Swapping residues in a minibinder against a DUF2249 protein

The target is a DUF2249 domain-containing protein from Mesorhizobium, possibly just one domain of it.

Target sequence: MMVYDVRRLASANKDSAILSMFDGLHTGEAVQVVCDFDPSRLERKFRAFFAEGYEWTCLRSGPPDWHIEIGKISTLPECGCK

Starting binder, 63 residues: HISPATFRRLEAQFERRLRELRRQLRAAAGAPEARRRSILDQIDALEESMSETLAVYVAQQNQ

Predicted structure:
Amino acid sequence: MMVYDVRRLASANKDSAILSMFDGLHTGEAVQVVCDFDPSRLERKFRAFFAEGYEWTCLRSGPPDWHIEIGKISTLPECGCK
Amino acid sequence: HISPATFRRLEAQFERRLRELRRQLRAAAGAPEARRRSILDQIDALEESMSETLAVYVAQQNQ
Repeated sequence: MMVYDVRRLASANKDSAILSMFDGLHTGEAVQVVCDFDPSRLERKFRAFFAEGYEWTCLRSGPPDWHIEIGKISTLPECGCK
Repeated sequence: HISPATFRRLEAQFERRLRELRRQLRAAAGAPEARRRSILDQIDALEESMSETLAVYVAQQNQ
């Protein structure tokens, strides 16, 4: 599993970098993100953008560092809508 | 760094989600305040996130 450490990025870029990484994931892939801020606000953004198309697991709770696993899951409908 | 392709996909996702949330809000006209507030909070988070993403993308054009 890939590790994406955003601690050295400029603060203004941290959220967008994580969103861009997530966009590049294939369904079923996950990345461990290492950050130096409380990521709960970021999860609100994930829920708003992606609804139920992601998984979020806290691996280590800070401070000083948080480790979270963000996975991309399928949102394909199971009815005849596809 | 946000690629142009990634930005386009995020923008498309933003538009789809905003339309869906606005539809839900209209359908919730007679619903309890907690339901309507939840939908409004999601719209706020979505707009905030897209605004931040745009700011980053525009800043990249100046480098």

The target's site is mostly helical. One stretch includes Asp15, Ser16, Leu19, Ser20 and Asp23. Another carries the positively charged Arg41, Arg44, Lys45 and Arg47, then Ala48, Phe49 and Phe50, before a loop at Ala51. All structures and changes in binding here come from computation, not experiment.

Each round swaps binder residues in the baseline, the best design so far. Residues belong to the binder unless marked as the target's.

Round 1. Problem: How does Phe14Leu, in helix 1, fare? Solution: It is a far poorer predicted binder. Phe14 only grazes target Phe49, yet with leucine the complex cannot be modelled reliably. So light a contact does not explain the loss, though the ring may help support the binder's own helices.

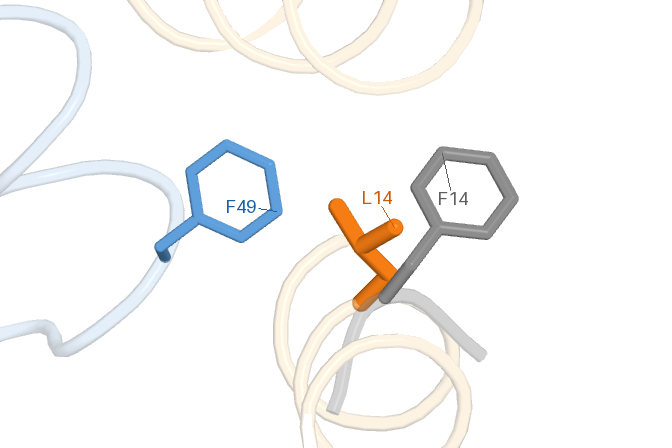
Phe14Leu beside target Phe49, with the old side chain gray, the new one orange and target residues blue. Each close-up shows one of several predicted models, with close polar atoms joined by dashes; some don't hold up in repeat predictions, and the text doesn't count them.

Round 2. Problem: What does Arg9Met do in helix 1? Solution: It is predicted to weaken binding. Arg9 forms a salt bridge with target Asp23. Methionine still touches that residue and reaches target Phe50, but has no charge to offer. The lost pairing probably outweighs both this contact and a new bridge from Glu52 to target Arg41.

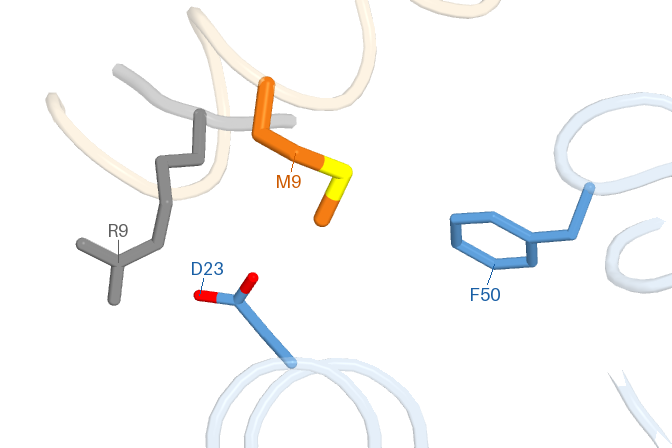
Arg9Met with target Asp23 and Phe50.

Round 3. Problem: What follows from Ile2Asp + Arg17Gln + Ala45Ser? Solution: The variant comes out far behind in the prediction. In the baseline, Ile2 in the opening loop rests on target Ser16, and Ala45 skims target Arg44 and Ala48. Arg17, in helix 1, hydrogen-bonds to the backbone of target Ala48 and lies against target Phe49 and Ala51. Glutamine may be too short for that job, but the variant's placement is uncertain and no swap is isolated.

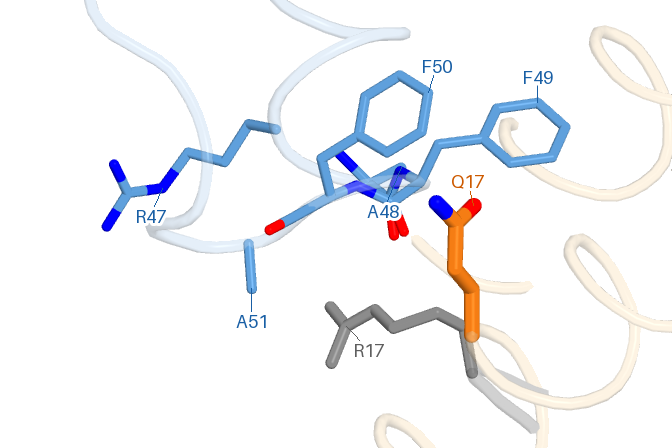
Arg17Gln laid onto the baseline's pose, with target Arg47, Ala48, Phe49, Phe50 and Ala51.

Round 4. Problem: How does Leu10Phe + Arg17Asn + Gln42Asn compare? Solution: It is far inferior by the score, with no dependable model of the complex. Leu10 only brushes target Phe49 and Phe50, as Gln42 does target Ala48. Losing the reach of Arg17 is a plausible cause, though the bulkier ring at 10 or the shorter amide at 42 could contribute.

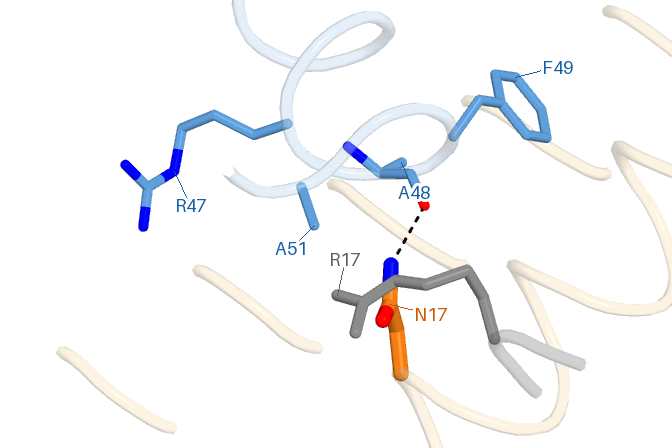
Arg17Asn with target Arg47, Ala48, Phe49 and Ala51.

Round 5. Problem: What is the effect of Thr6Lys, in helix 1? Solution: Predicted binding is about unchanged. Thr6 touches target Ser20 and hydrogen-bonds to target Asp23, whereas lysine bonds to the backbone of target Ser20. Ile2, Arg9 and Gln13 lose some packing while Leu10, Phe14 and Gln42 gain some. The changes seem to cancel, and the baseline keeps threonine.

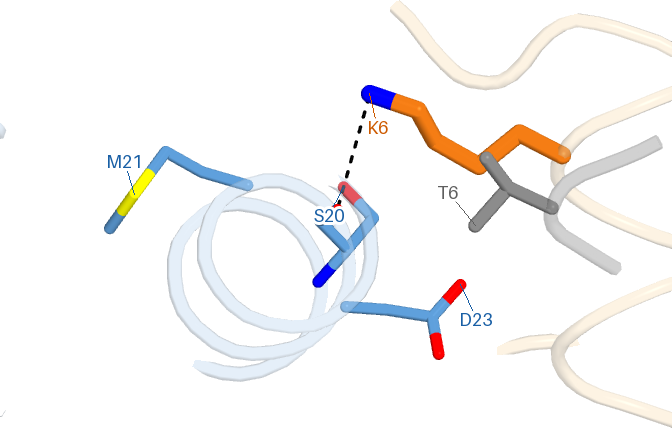
Thr6Lys with target Ser20, Met21 and Asp23.

Round 6. Problem: Does Leu46Glu, in helix 2, help or hurt? Solution: It is expected to hurt badly. Leu46 nestles against target Ala48 and Phe49, and the glutamate variant finds no convincing position on the target. Burying a charge against these nonpolar side chains probably costs too much lost hydration.

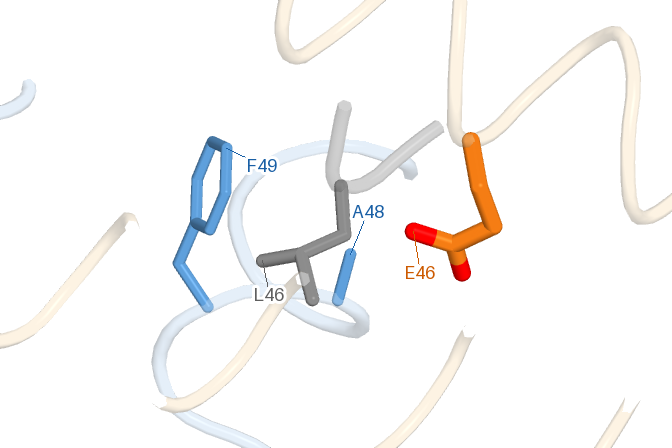
Leu46Glu with target Ala48 and Phe49.

Round 7. Problem: Where does Gln13Asn, in helix 1, leave the design? Solution: It comes out behind in the prediction. Gln13 hydrogen-bonds to the backbone of target Phe49 and lies against target Phe49 and Phe50. Asparagine loses the bond and hardly reaches either residue. It has the same amide but is one carbon shorter, so length appears to matter.

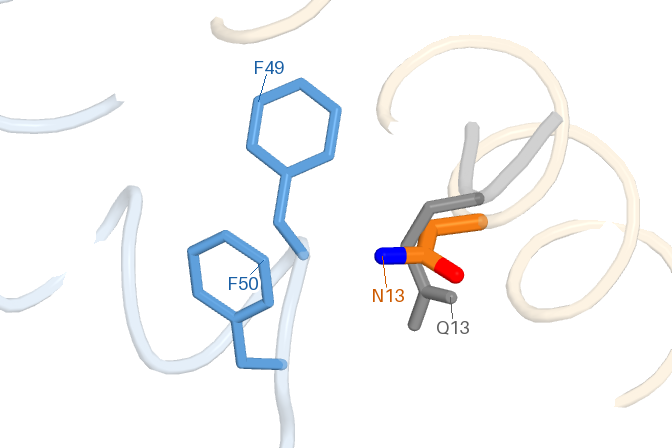
Gln13Asn with target Phe49 and Phe50.

Round 8. Problem: What comes of Arg9His + Leu10Val + Glu52Ala? Solution: Predicted binding weakens sharply, and the binder's placement becomes unclear. The swaps remove the side chains that form salt bridges from Arg9 to target Asp23 and from Glu52 to target Lys45, and shrink Leu10 beside the target's phenylalanines. Round 2 makes Arg9 a suspect, but the effects cannot be separated.

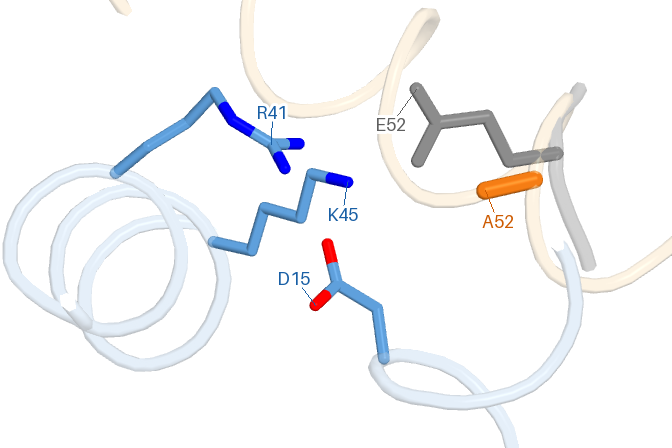
Glu52Ala laid onto the baseline's pose, with target Asp15, Arg41 and Lys45.

Round 9. Problem: How does Thr6His + Leu46Phe + Met50Phe perform? Solution: This is a much poorer predicted binder, without a trustworthy pose. Leu46 and Met50, in helix 2, both lean on target Phe49, where rigid rings may crowd the fit. Histidine also replaces the hydroxyl that bonds to target Asp23, so the cause stays open.

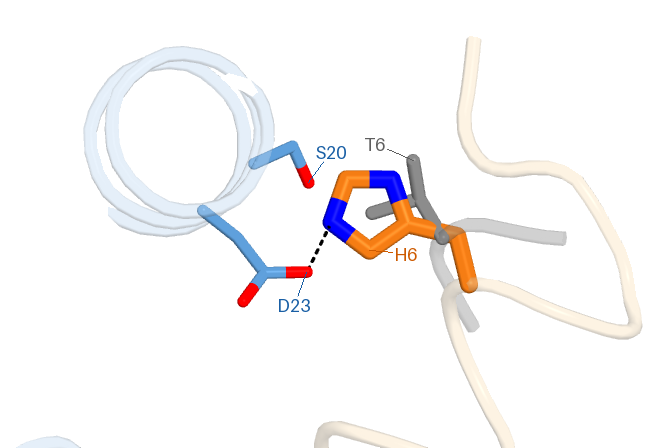
Thr6His with target Ser20 and Asp23.

Round 10. Problem: What happens with Arg17Glu alone? Solution: It falls far behind in the prediction, and no reliable complex emerges. Glutamate cannot donate a hydrogen bond to the backbone of target Ala48, and is shorter than the arginine lying along target Phe49 and Ala51. Together with rounds 3 and 4, this suggests a need for a long donor.

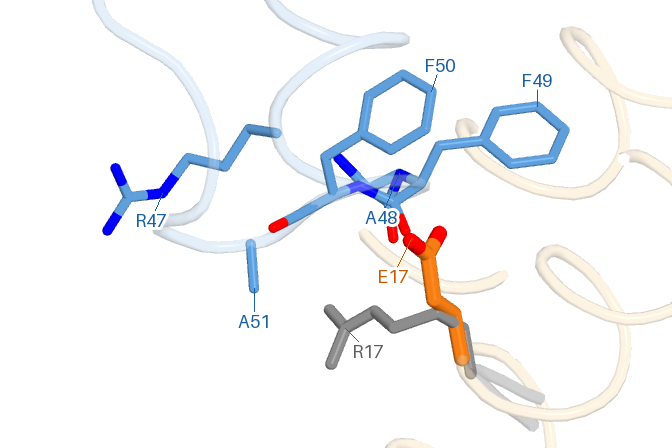
Arg17Glu laid onto the baseline's pose, with target Arg47, Ala48, Phe49, Phe50 and Ala51.

Round 11. Problem: How does Gln13Glu measure up? Solution: It is expected to hurt greatly, leaving the docking uncertain. Glutamate matches glutamine's length but lacks the amide that presumably donates to the backbone of target Phe49, and it brings charge near the aromatic rings. Position 13 seems to need both reach and a donor.

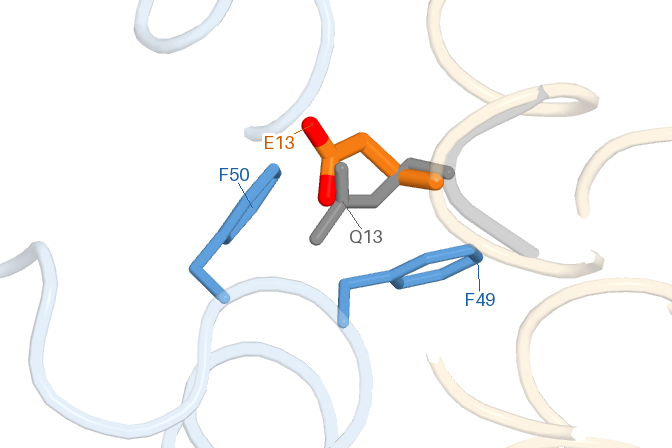
Gln13Glu with target Phe49 and Phe50.

Round 12. Problem: What does Glu52Leu do in helix 2? Solution: It comes out roughly level in the prediction. Glu52 pairs with target Lys45 but sits near the like charge of target Asp15. Leucine scarcely meets either, so attraction and repulsion may vanish together. Elsewhere, Glu48 gains a bridge to target Arg41, Phe14 and Ala45 gain packing, and Ile2 loses it. Glu52 stays.

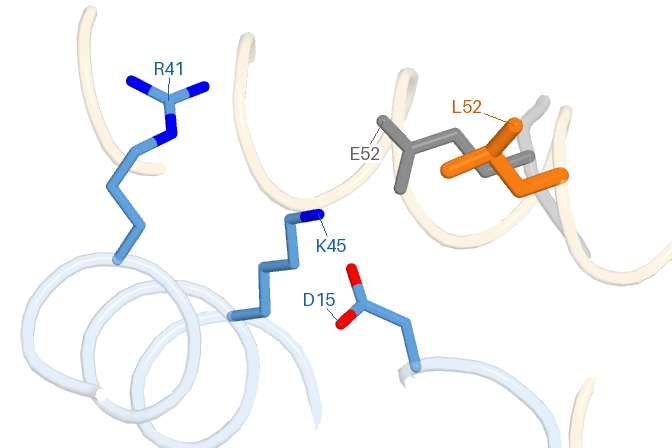
Glu52Leu with target Asp15, Arg41 and Lys45.

Round 13. Problem: What results from His1Ser + Thr6Ile + Glu52Gln? Solution: The variant is much inferior by the score and cannot be placed with confidence. His1 only skims target Ser20, isoleucine cannot keep Thr6's bond to target Asp23, and glutamine cannot form a salt bridge with target Lys45. Since positions 6 and 52 each tolerate another swap, these contacts do not readily explain the result.

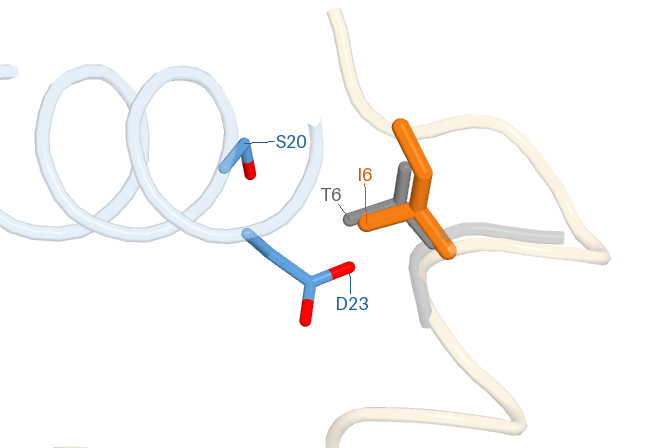
Thr6Ile with target Ser20 and Asp23.

Round 14. Problem: How does Gln42Asp, in helix 2, fare? Solution: It is predicted to strengthen binding. Gln42 makes only a glancing contact with target Ala48, while aspartate forms a salt bridge with target Arg47, probably suiting this positive patch. Glu48 also pairs with target Arg41 and Phe14 settles against target Phe49, though Ile2 leaves target Ser16. This becomes the baseline.

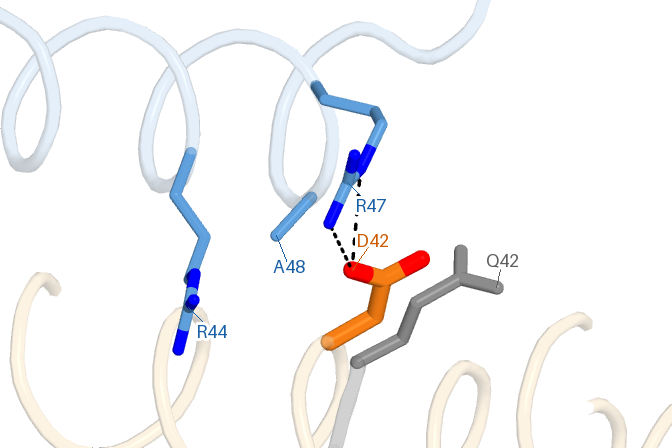
Gln42Asp with target Arg44, Arg47 and Ala48.

Round 15. Problem: What follows from Leu10Asp + Ala45Leu + Glu52Asp? Solution: It is a far poorer predicted binder, with no credible pose. Aspartate at 10 puts charge near target Phe49 and Phe50, leucine adds bulk where Ala45 meets target Arg44, and a shorter acid at 52 may miss target Lys45. Any of these could be responsible.

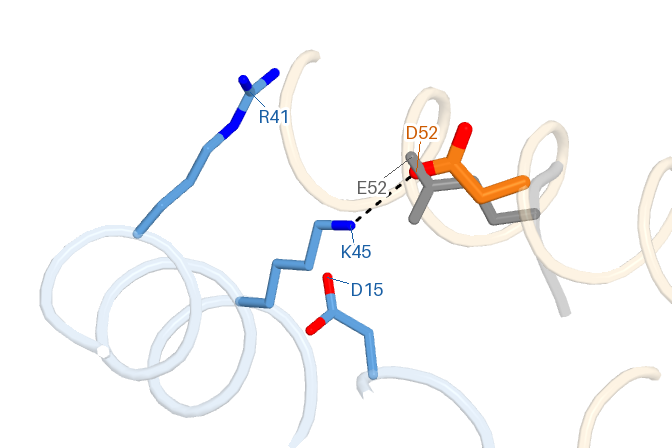
Glu52Asp with target Asp15, Arg41 and Lys45.

Round 16. Problem: What is the effect of Thr53Ile, in helix 2? Solution: It comes out far ahead in the prediction. Thr53 hardly reaches target Ser16 and Leu19, whereas isoleucine sits against target Ser16 and Phe49. The larger, nonpolar side chain probably fills an underused space. Ile2 and Leu10 also gain contact with target Ser20, and Leu10 with target Asp23, although Thr6 loses its hydrogen bond. Ile53 joins Asp42 in the baseline.

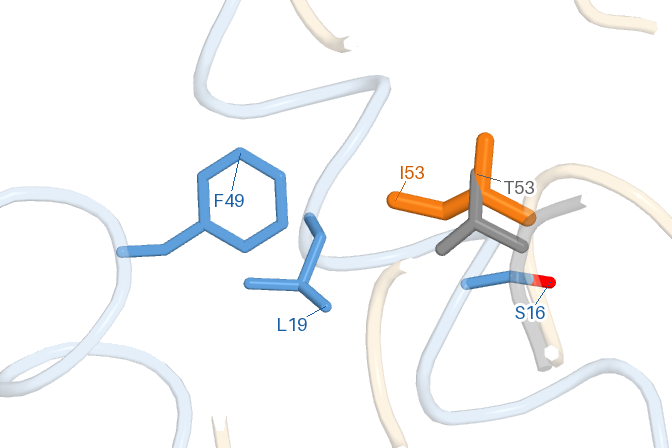
Thr53Ile with target Ser16, Leu19 and Phe49.

Round 17. Problem: How does Phe14Tyr + Glu47Gln + Ser49Gly compare? Solution: It is superior by the score, and all three swaps are kept. Tyr14 eases away from target Phe49, Gly49 gives up most of serine's contact with target Lys45 and Phe49, and position 47 has no lasting target contact either way. Thr6 regains its bond to target Asp23, and Gln13 and Arg17 gain packing while Ile2 and Leu10 lose some. The binder may seat itself better, but the swapped residues' contacts do not explain the gain, and none earns individual credit.

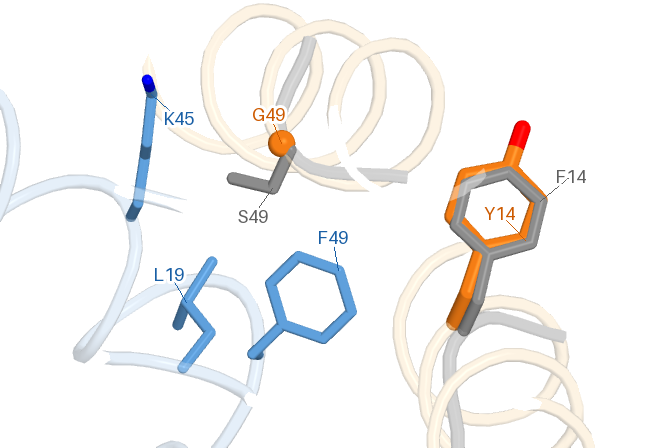
Ser49Gly and Phe14Tyr with target Leu19, Lys45 and Phe49.

The best design overall carries Phe14Tyr + Gln42Asp + Glu47Gln + Ser49Gly + Thr53Ile. It is a far better predicted binder than the start, with a confidently modelled interface.

Final sequence: HISPATFRRLEAQYERRLRELRRQLRAAAGAPEARRRSILDDIDALQEGMSEILAVYVAQQNQ

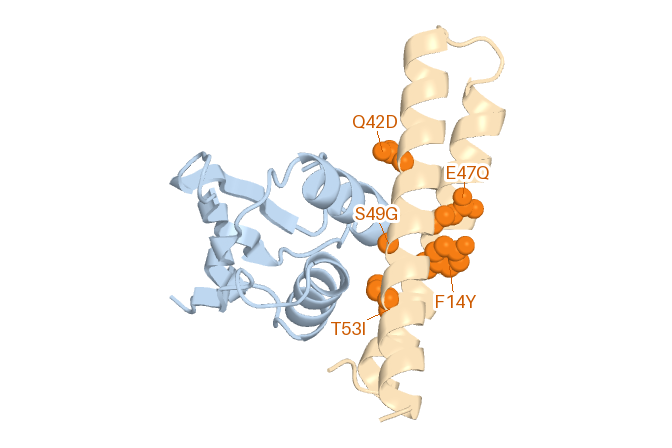
The whole final complex, with the target pale blue, the binder pale orange and side chains that differ from the start as orange spheres.

The predictions favor nonpolar, non-aromatic side chains around target Phe49: Leu46, Met50 and Ile53, the last giving the largest gain and finally touching target Leu19 too. They also favor long hydrogen-bond donors, Gln13 and Arg17, reaching the target backbone from Arg47 to Phe49.

Around this core, they favor complementary charges. Arg9 pairs with target Asp23, aided by a hydrogen bond from Thr6. In the final model, Asp42 bridges to target Arg44 and Arg47, while the unchanged Asp41 and Glu48 also form salt bridges on that positive face and Ser38 adds hydrogen bonds.

The predictions disfavor glutamate at 13, 17 or 46, a shorter amide at 13, methionine at 9 and leucine in place of the ring at 14. Positions 6 and 52 have some latitude, accepting lysine and leucine respectively with little predicted change.